The target is GrlR, a bacterial negative regulator of the type III secretion system.

Target sequence: MLKGIYHVHFAANNNNFGEGLVVVDEGHVNGGDYGYLYQGRFDYYGNDIKATIEVKHYNGPPNSVIGPLKEFTLNLSGETTGDRFEIAGGIMNIPNMSIKISGKKVADLFE

Starting nanobody, numbered sequentially along the chain rather than by an antibody scheme: EVQLVESGGGLVQAGGSLRLSCVASGIISGLGLMAWYRQPPGNERDWVATIAGSYIEYADSVKGRFTVSRDNAKNTLYLQMNSLEPEDTATYYCWDNQNQIWGQGTLVTVSS

Modelled complex:
């Protein structure tokens, strides 16, 4: 199971890219970037994972990697490998948009 | 090649209404996320509204007064603007998020 602070890179099918940080602990995901909060969960199936991530605007103009949205939900699937994960999928109720997310652990959680 | 052409701008008195249209020409029809932005004179381009499938959202400054819609058969995005205020004076642009393109803009002037 993933545990730690992860640097994430996103690539959307509109040729936009972005990055942020997430904290992953006990299947819970909490993080963000300059403009958006990310909150949700990973569900594990061996090395396979599914993710449901709510993304909410909190700062600046609402310019997400997938477009000018204030709030949306990502439904993602993929796999973990050591200190990395790779997931991809779509945005709930938004057709023809997809996103790929790669994550790499950059720190342990503070205890 | 996708092109976006806005129309429907003009001069209107405060309290009035206008309906803007954005016609998309080319191959990409009725797809993905579309949005309206506006650029007030001397200012940055500001987000106004987004539509994608059943998702519709508005900037706080226009909520309740503006309505975005589209007709996929005509590849046309609409912005109905009611209860217009002088602060709504701007050049209005449509945005096709999938192709990352802007229209040329249509000027709306709201007089007091």
């Amino acid at each position: 199971m993933l545990k730690g602070i992860y640097h994430v890179h996103f690539a959307a099918n509109n040729n936009n890219f972005g990055e942020g940080l997430v904290v992953v602990d006990e299947g819970h995901v909490n993080g963000g970037d300059y403009g958006y909060l990310y909150q949700g969960r990973f569900d594990y199936y061996g090395n396979d994972i599914k993710a449901t991530i709510e993304v909410k605007h909190y700062n600046g103009p609402p310019n997400s990697v997938i477009g000018p949205l204030k709030e949306f939900t990502l439904n993602l699937s993929g796999e973990t490998t050591g200190d990395r994960f790779e997931i991809a999928g779509g945005i709930m109720n938004i057709p023809n948009m997809s996103i790929k997310i790669s994550g790499k652990k950059v720190a342990d959680l503070f205890e | 090649e996708v092109q976006l052409v806005e129309s429907g701008g003009g001069l209107v008195q405060a309290g009035g209404s206008l309906r803007l249209s954005c016609v998309a020409s080319g191959i990409i029809s009725g797809l993905g996320l579309m949005a309206w932005y506006r650029q007030p004179p001397g200012n940055e381009r500001d987000w106004v509204a987004t539509i994608a499938g059943s998702y519709i959202e508005y900037a706080d400054s226009v909520k309740g007064r503006f309505t975005v819609s589209r007709d996929n058969a005509k590849n046309t995005l609409y912005l109905q603007m009611n209860s217009l205020e002088p602060e709504d004076t701007a050049t209005y642009y449509c945005w096709d998020n999938q192709n990352q393109i802007w229209g040329q803009g249509t000027l709306v002037t709201v007089s007091s």

All structures and binding effects described here are predicted by computation, and none has been measured in a laboratory.

The first mutant is L33->Y, in the nanobody's CDR1. L33 packs against P68 and L69, in a loop of the target. By the model, the mutant is far less likely to bind than the starting design, and it has no reliable pose. The larger ring may be hard to accommodate among its present neighbors, but there are no contacts to check this against. The starting design stays as the baseline, the best design so far.

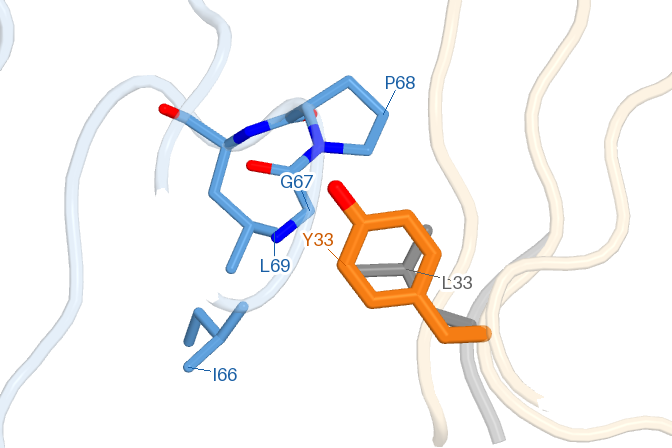
L33->Y beside target I66, G67, P68 and L69, with the old side chain in gray, the new one in orange and the target's residues in blue. These views use one predicted model apiece and draw its polar contacts as dashes; some don't hold up in repeat predictions, and the text doesn't count them.

The next mutant pairs A35->Y in CDR1 with Y55->F in CDR2. A35 only grazes target P68, while Y55 lies against target L69 and I94 and hydrogen bonds to the backbone of K70. The pair is predicted to destabilize the complex severely, leaving no trustworthy arrangement of the chains. Phenylalanine lacks the hydroxyl of Y55, and tyrosine needs much more room than A35, so either could be responsible.

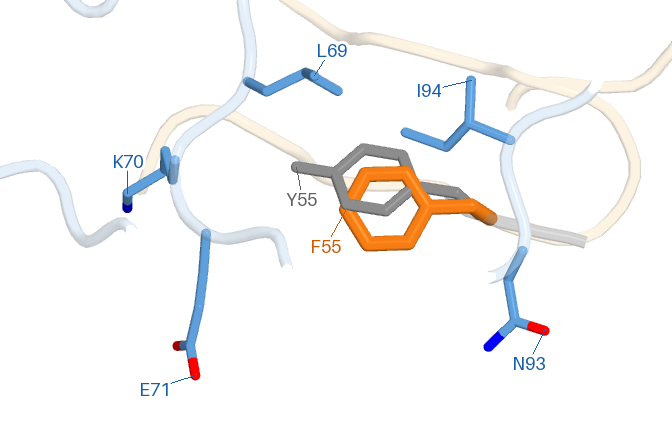
Y55->F with target L69, K70, E71, N93 and I94.

Y55->W comes together with Q98->H in CDR3. Y55 holds the same contacts with target L69, K70 and I94, and Q98 just brushes target N14. This combination is computed to be highly unfavorable, and the model cannot place the nanobody with confidence. The bulky indole may fit poorly at 55, though its effect cannot be separated from that of the histidine.

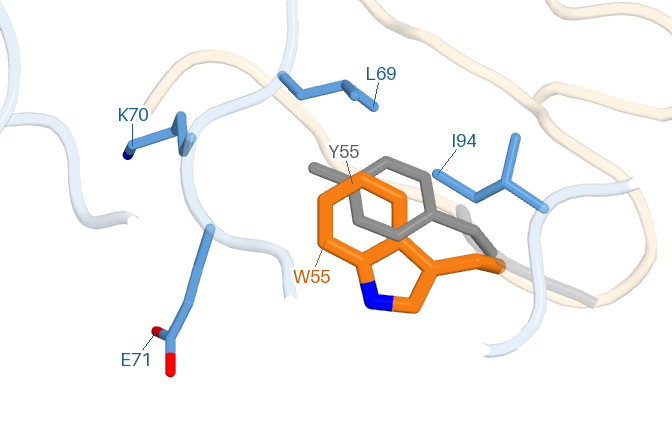
Y55->W with target L69, K70, E71 and I94.

G53->L adds a side chain to a CDR2 glycine that makes only glancing contact with target P95. The mutant is predicted to bind much more weakly than the baseline. No dependable pose emerges. Leucine may crowd the target loop around P95, or CDR2 may need a backbone shape that glycine adopts more easily.

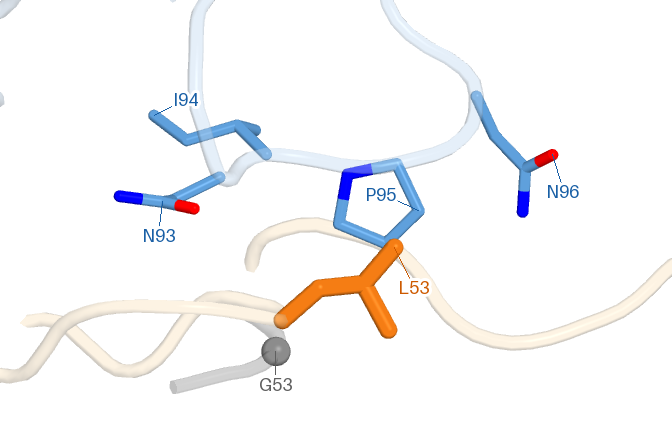
G53->L with target N93, I94, P95 and N96.

Two CDR2 mutations, T50->I and Y55->M, are made together. T50 hydrogen bonds to the backbone of target P68, and Y55 to that of K70 while packing on L69 and I94. The model rates binding as far less likely and finds no convincing complex. Both mutations remove a hydroxyl that could bond to the target's backbone, a plausible cost that cannot be assigned to either alone.

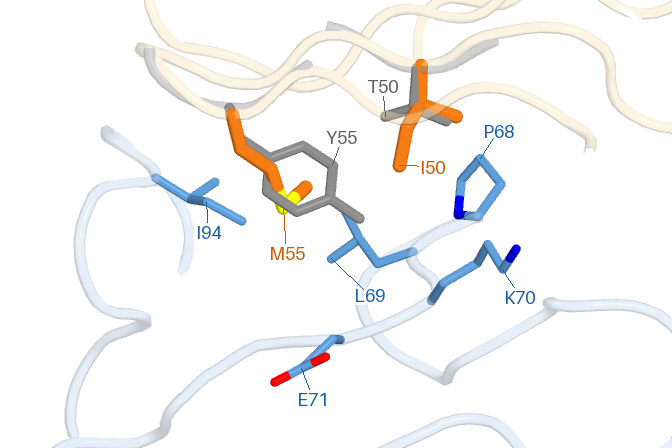
Y55->M and T50->I with target P68, L69, K70, E71 and I94.

Y55->K, on its own, replaces the ring that rests on target L69 and I94 and bonds to the K70 backbone. It is predicted to stabilize the complex greatly. K55 keeps the packing on L69, gives up I94 and K70, and hydrogen bonds to the backbone of target E71. Nearby, the nanobody's T50 and E57 now pack on L69, and E57 also bonds to the E71 backbone. A slender, flexible chain with a donor at its tip probably lets CDR2 settle closer to this stretch. Although E71 is acidic, the modelled contact is with its backbone and is not a salt bridge. K55 is carried into the new baseline.

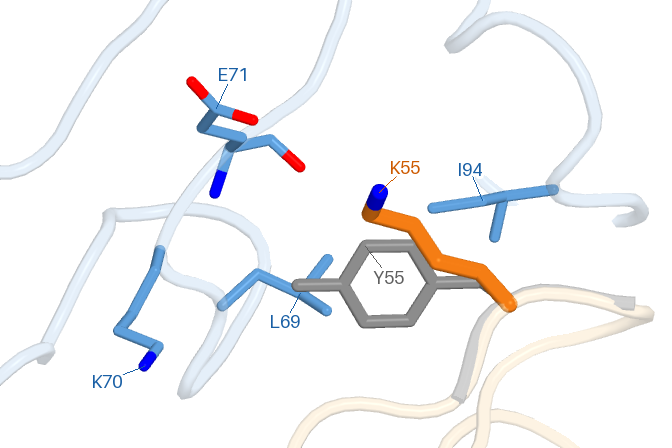
Y55->K with target L69, K70, E71 and I94.

On that baseline, A52->S in CDR2 is combined with N97->F in CDR3. A52 packs on target I94, and N97 hydrogen bonds to the backbone of target I66. Much weaker binding is predicted, with no well-defined pose. Serine brings a polar group to a hydrophobic contact, and the phenylalanine side chain cannot make the amide's hydrogen bond. Either or both may matter.

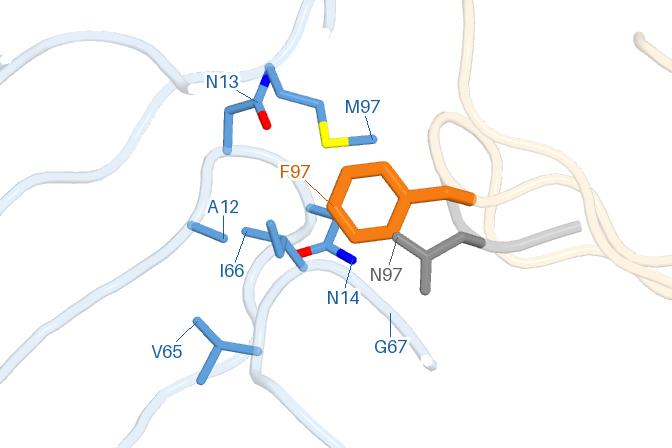
N97->F with target A12, N13, N14, V65, I66, G67 and M97.

T50->L alters a nanobody threonine that bonds to the backbone of target P68 and packs on P68 and L69. This single mutation is computed to be strongly unfavorable, and the docking becomes uncertain. Leucine is larger and has no hydroxyl, which suggests that the site needs a small side chain, a hydrogen bond donor, or both.

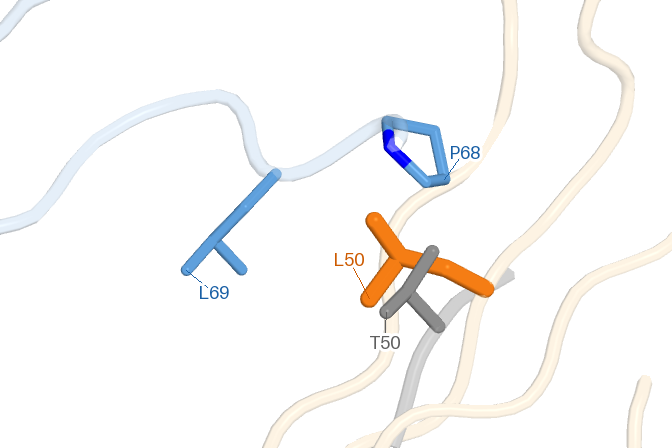
T50->L with target P68 and L69.

W95->F shrinks a CDR3 ring that lies against target P68. Predicted binding is essentially unchanged. F95 keeps no consistent contact with the target and the nanobody's T50 loses its packing on P68, while its Q98 gains a hydrogen bond to the backbone of target N13. These changes may offset one another, or the tryptophan contact may be worth little. The baseline keeps W95.

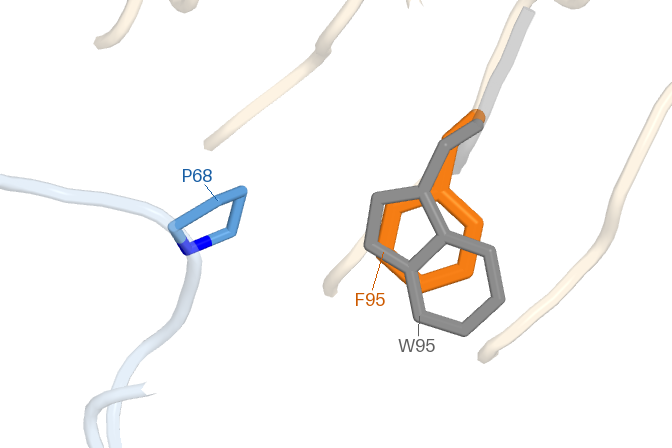
W95->F with target P68.

T50->I is now paired with N97->H. In the baseline, T50 bonds to the backbone of target P68 and packs on P68 and L69, and N97 bonds to the backbone of target I66. According to the model, this mutant is much less likely to bind, and its pose is unresolved. Losing the T50 hydroxyl could be enough, given the leucine result, so little can be concluded about histidine at 97.

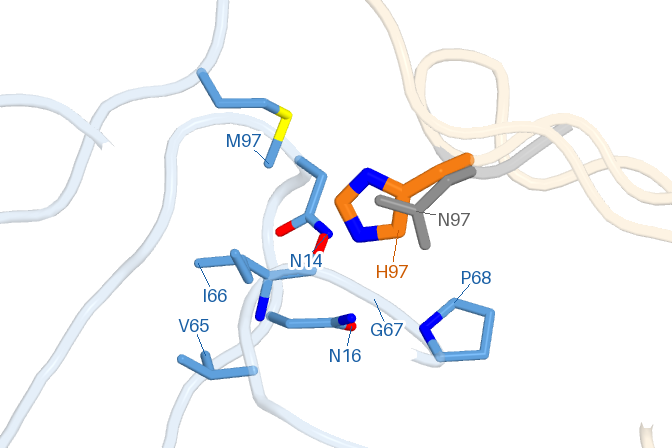
N97->H with target N14, N16, V65, I66, G67, P68 and M97.

L33->T and K55->V put short, branched side chains in CDR1 and CDR2. L33 covers target G67, P68 and L69, and K55 packs on L69 and bonds to the E71 backbone. Together they are predicted to destabilize the complex heavily, and no credible binding mode remains. Threonine offers less hydrophobic surface, and valine has neither the reach nor the donor of lysine, but their shares of the loss are unknown.

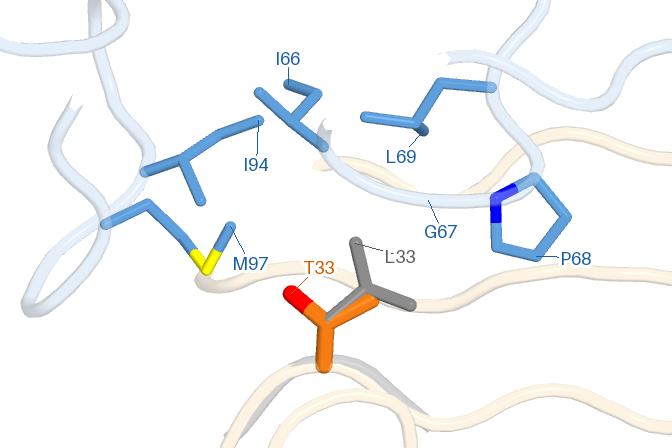
L33->T with target I66, G67, P68, L69, I94 and M97.

The next mutant joins L33->Y with Q98->M. L33 sits on target G67, P68 and L69, and Q98 lightly touches target N14. The mutant is predicted to bind more tightly than the baseline. Y33 keeps the leucine's contacts, extends to target I66, I94 and M97, and hydrogen bonds to the I66 backbone. M98 packs against target M97. In CDR2, S54 gains a backbone-to-backbone hydrogen bond with target N93, and K55 now packs on target I94.

The tyrosine appears to bridge two target loops, with the methionine extending the hydrophobic patch. L33->Y alone was computed to be very unfavorable in the starting design, so its fit probably depends on K55, M98 or both. Neither new mutation can be credited separately, and both enter the baseline.

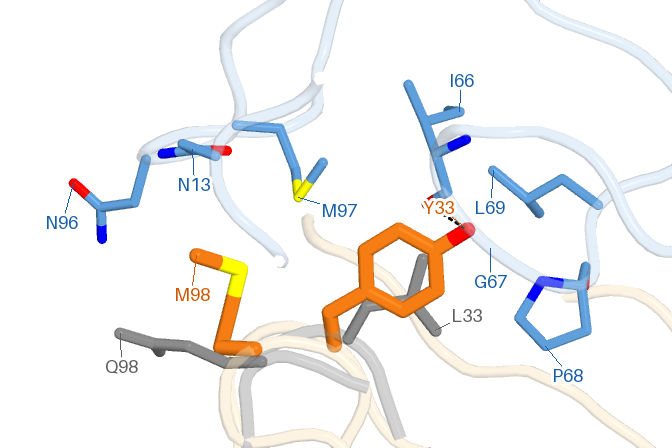
L33->Y and Q98->M with target N13, I66, G67, P68, L69, N96 and M97.

S54->T adds a methyl group to the CDR2 residue whose backbone bonds to the backbone of target N93. The mutation is computed to be about neutral. T54 makes the same bond, as might be expected of a contact that does not use the side chain. S54 stays in the baseline.

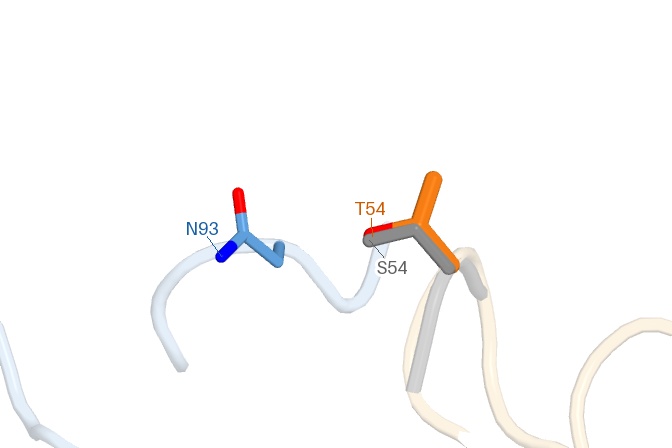
S54->T with target N93.

I28->T in CDR1 is tested with Q100->K in CDR3. I28 has no persistent target contact, and Q100 only skims target N14 and N16. By the model, the mutant is more likely to bind. T28 likewise makes no lasting contact, whereas K100 hydrogen bonds to the backbones of target N14 and N15 and also to N16. The backbone of the nanobody's N97 gains a bond to N14, while its T50 stops packing on target P68. Lysine's ammonium group suits a stretch rich in carbonyl oxygens, making K100 the likelier source of the gain, although it is not tested alone. Both mutations are carried forward.

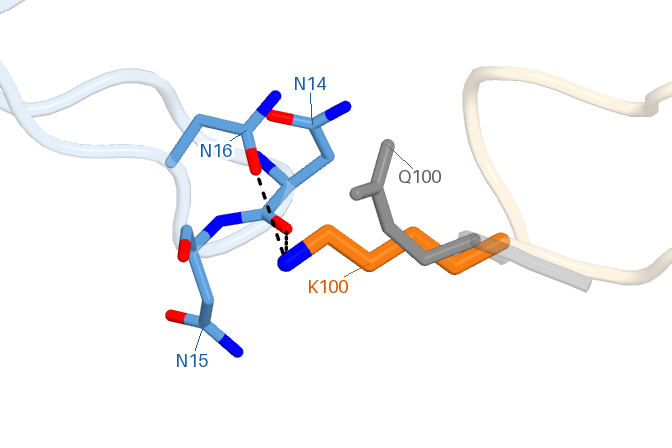
Q100->K with target N14, N15 and N16.

Y33->L is combined with T50->I. The nanobody's Y33 bonds to the backbone of target I66 and packs along I66 to L69 and on I94 and M97, while T50 bonds to the P68 backbone and packs on L69. The complex is predicted to be far less stable, with no pose the model trusts. Each mutation removes a hydroxyl bonded to the same target loop, and leucine probably covers less surface. The loss matches the other replacements of T50, though the reversion at 33 may contribute.

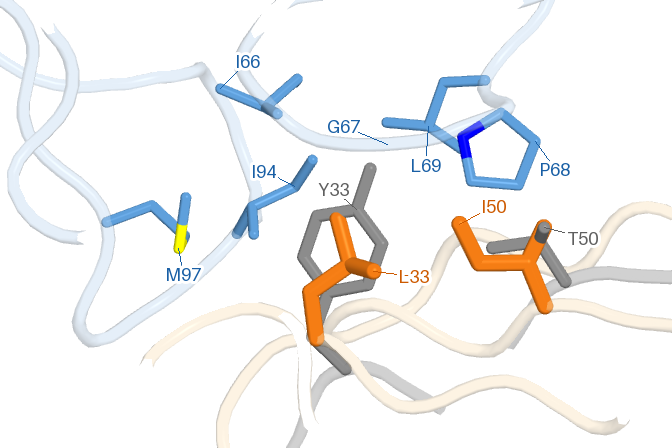
Y33->L and T50->I with target I66, G67, P68, L69, I94 and M97.

W95->Y changes a CDR3 tryptophan that by now makes only marginal contact with target P68. The model finds binding about as likely as before. Y95 has no regular contact with the target, which, as with phenylalanine, suggests that this position contributes little. The baseline is retained.

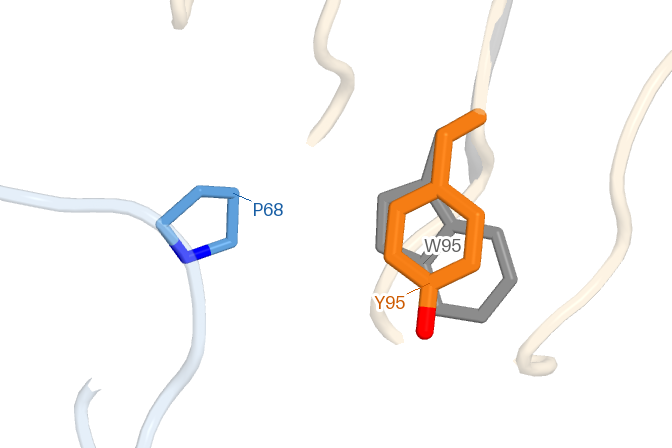
W95->Y with target P68.

The best design overall carries I28->T, L33->Y, Y55->K, Q98->M and Q100->K. It is predicted to bind much more tightly than the starting nanobody, and its interface is modelled with confidence.

Final sequence: EVQLVESGGGLVQAGGSLRLSCVASGITSGLGYMAWYRQPPGNERDWVATIAGSKIEYADSVKGRFTVSRDNAKNTLYLQMNSLEPEDTATYYCWDNMNKIWGQGTLVTVSS

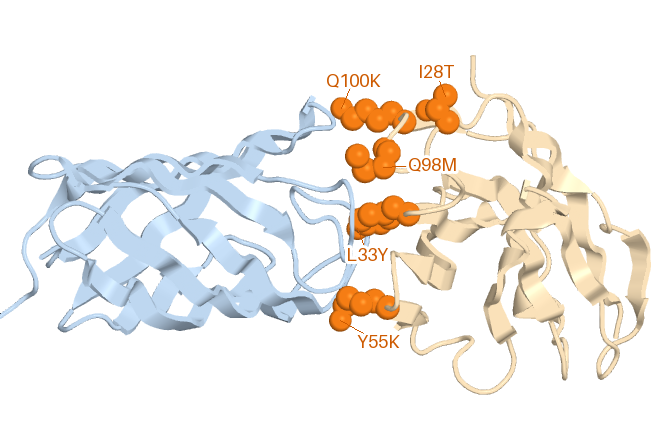
The whole final complex, with the target in pale blue, the nanobody in pale orange and the side chains that differ from the start as orange spheres.

The predictions favor a binder that covers the hydrophobic side chains of GrlR's I66 to E71 stretch and hydrogen bonds to its exposed backbone. On the nanobody, that means a small hydroxyl-bearing T50 at the P68 backbone, a long, flexible K55 and its neighbor E57 at the E71 backbone, and N97 at the I66 backbone. Alongside K55 and M98, they favor Y33, whose ring spans from this stretch to the target's I94 and M97, with A52 and M98 adding hydrophobic packing there. At the target's asparagines N14 to N16, a long donor such as K100 appears to fit. The framework's Y37 and W47 pack on target P68 and its D60 forms a salt bridge with target K70, though none of these is varied.

Nanobody position 54 tolerates serine or threonine, and 95 any of the aromatic rings tried. The predictions argue against leucine in place of G53 and larger nonpolar residues in place of T50. Less firmly, since those mutations always come paired with others, they also disfavor rings at 97 and nonpolar replacements at 55.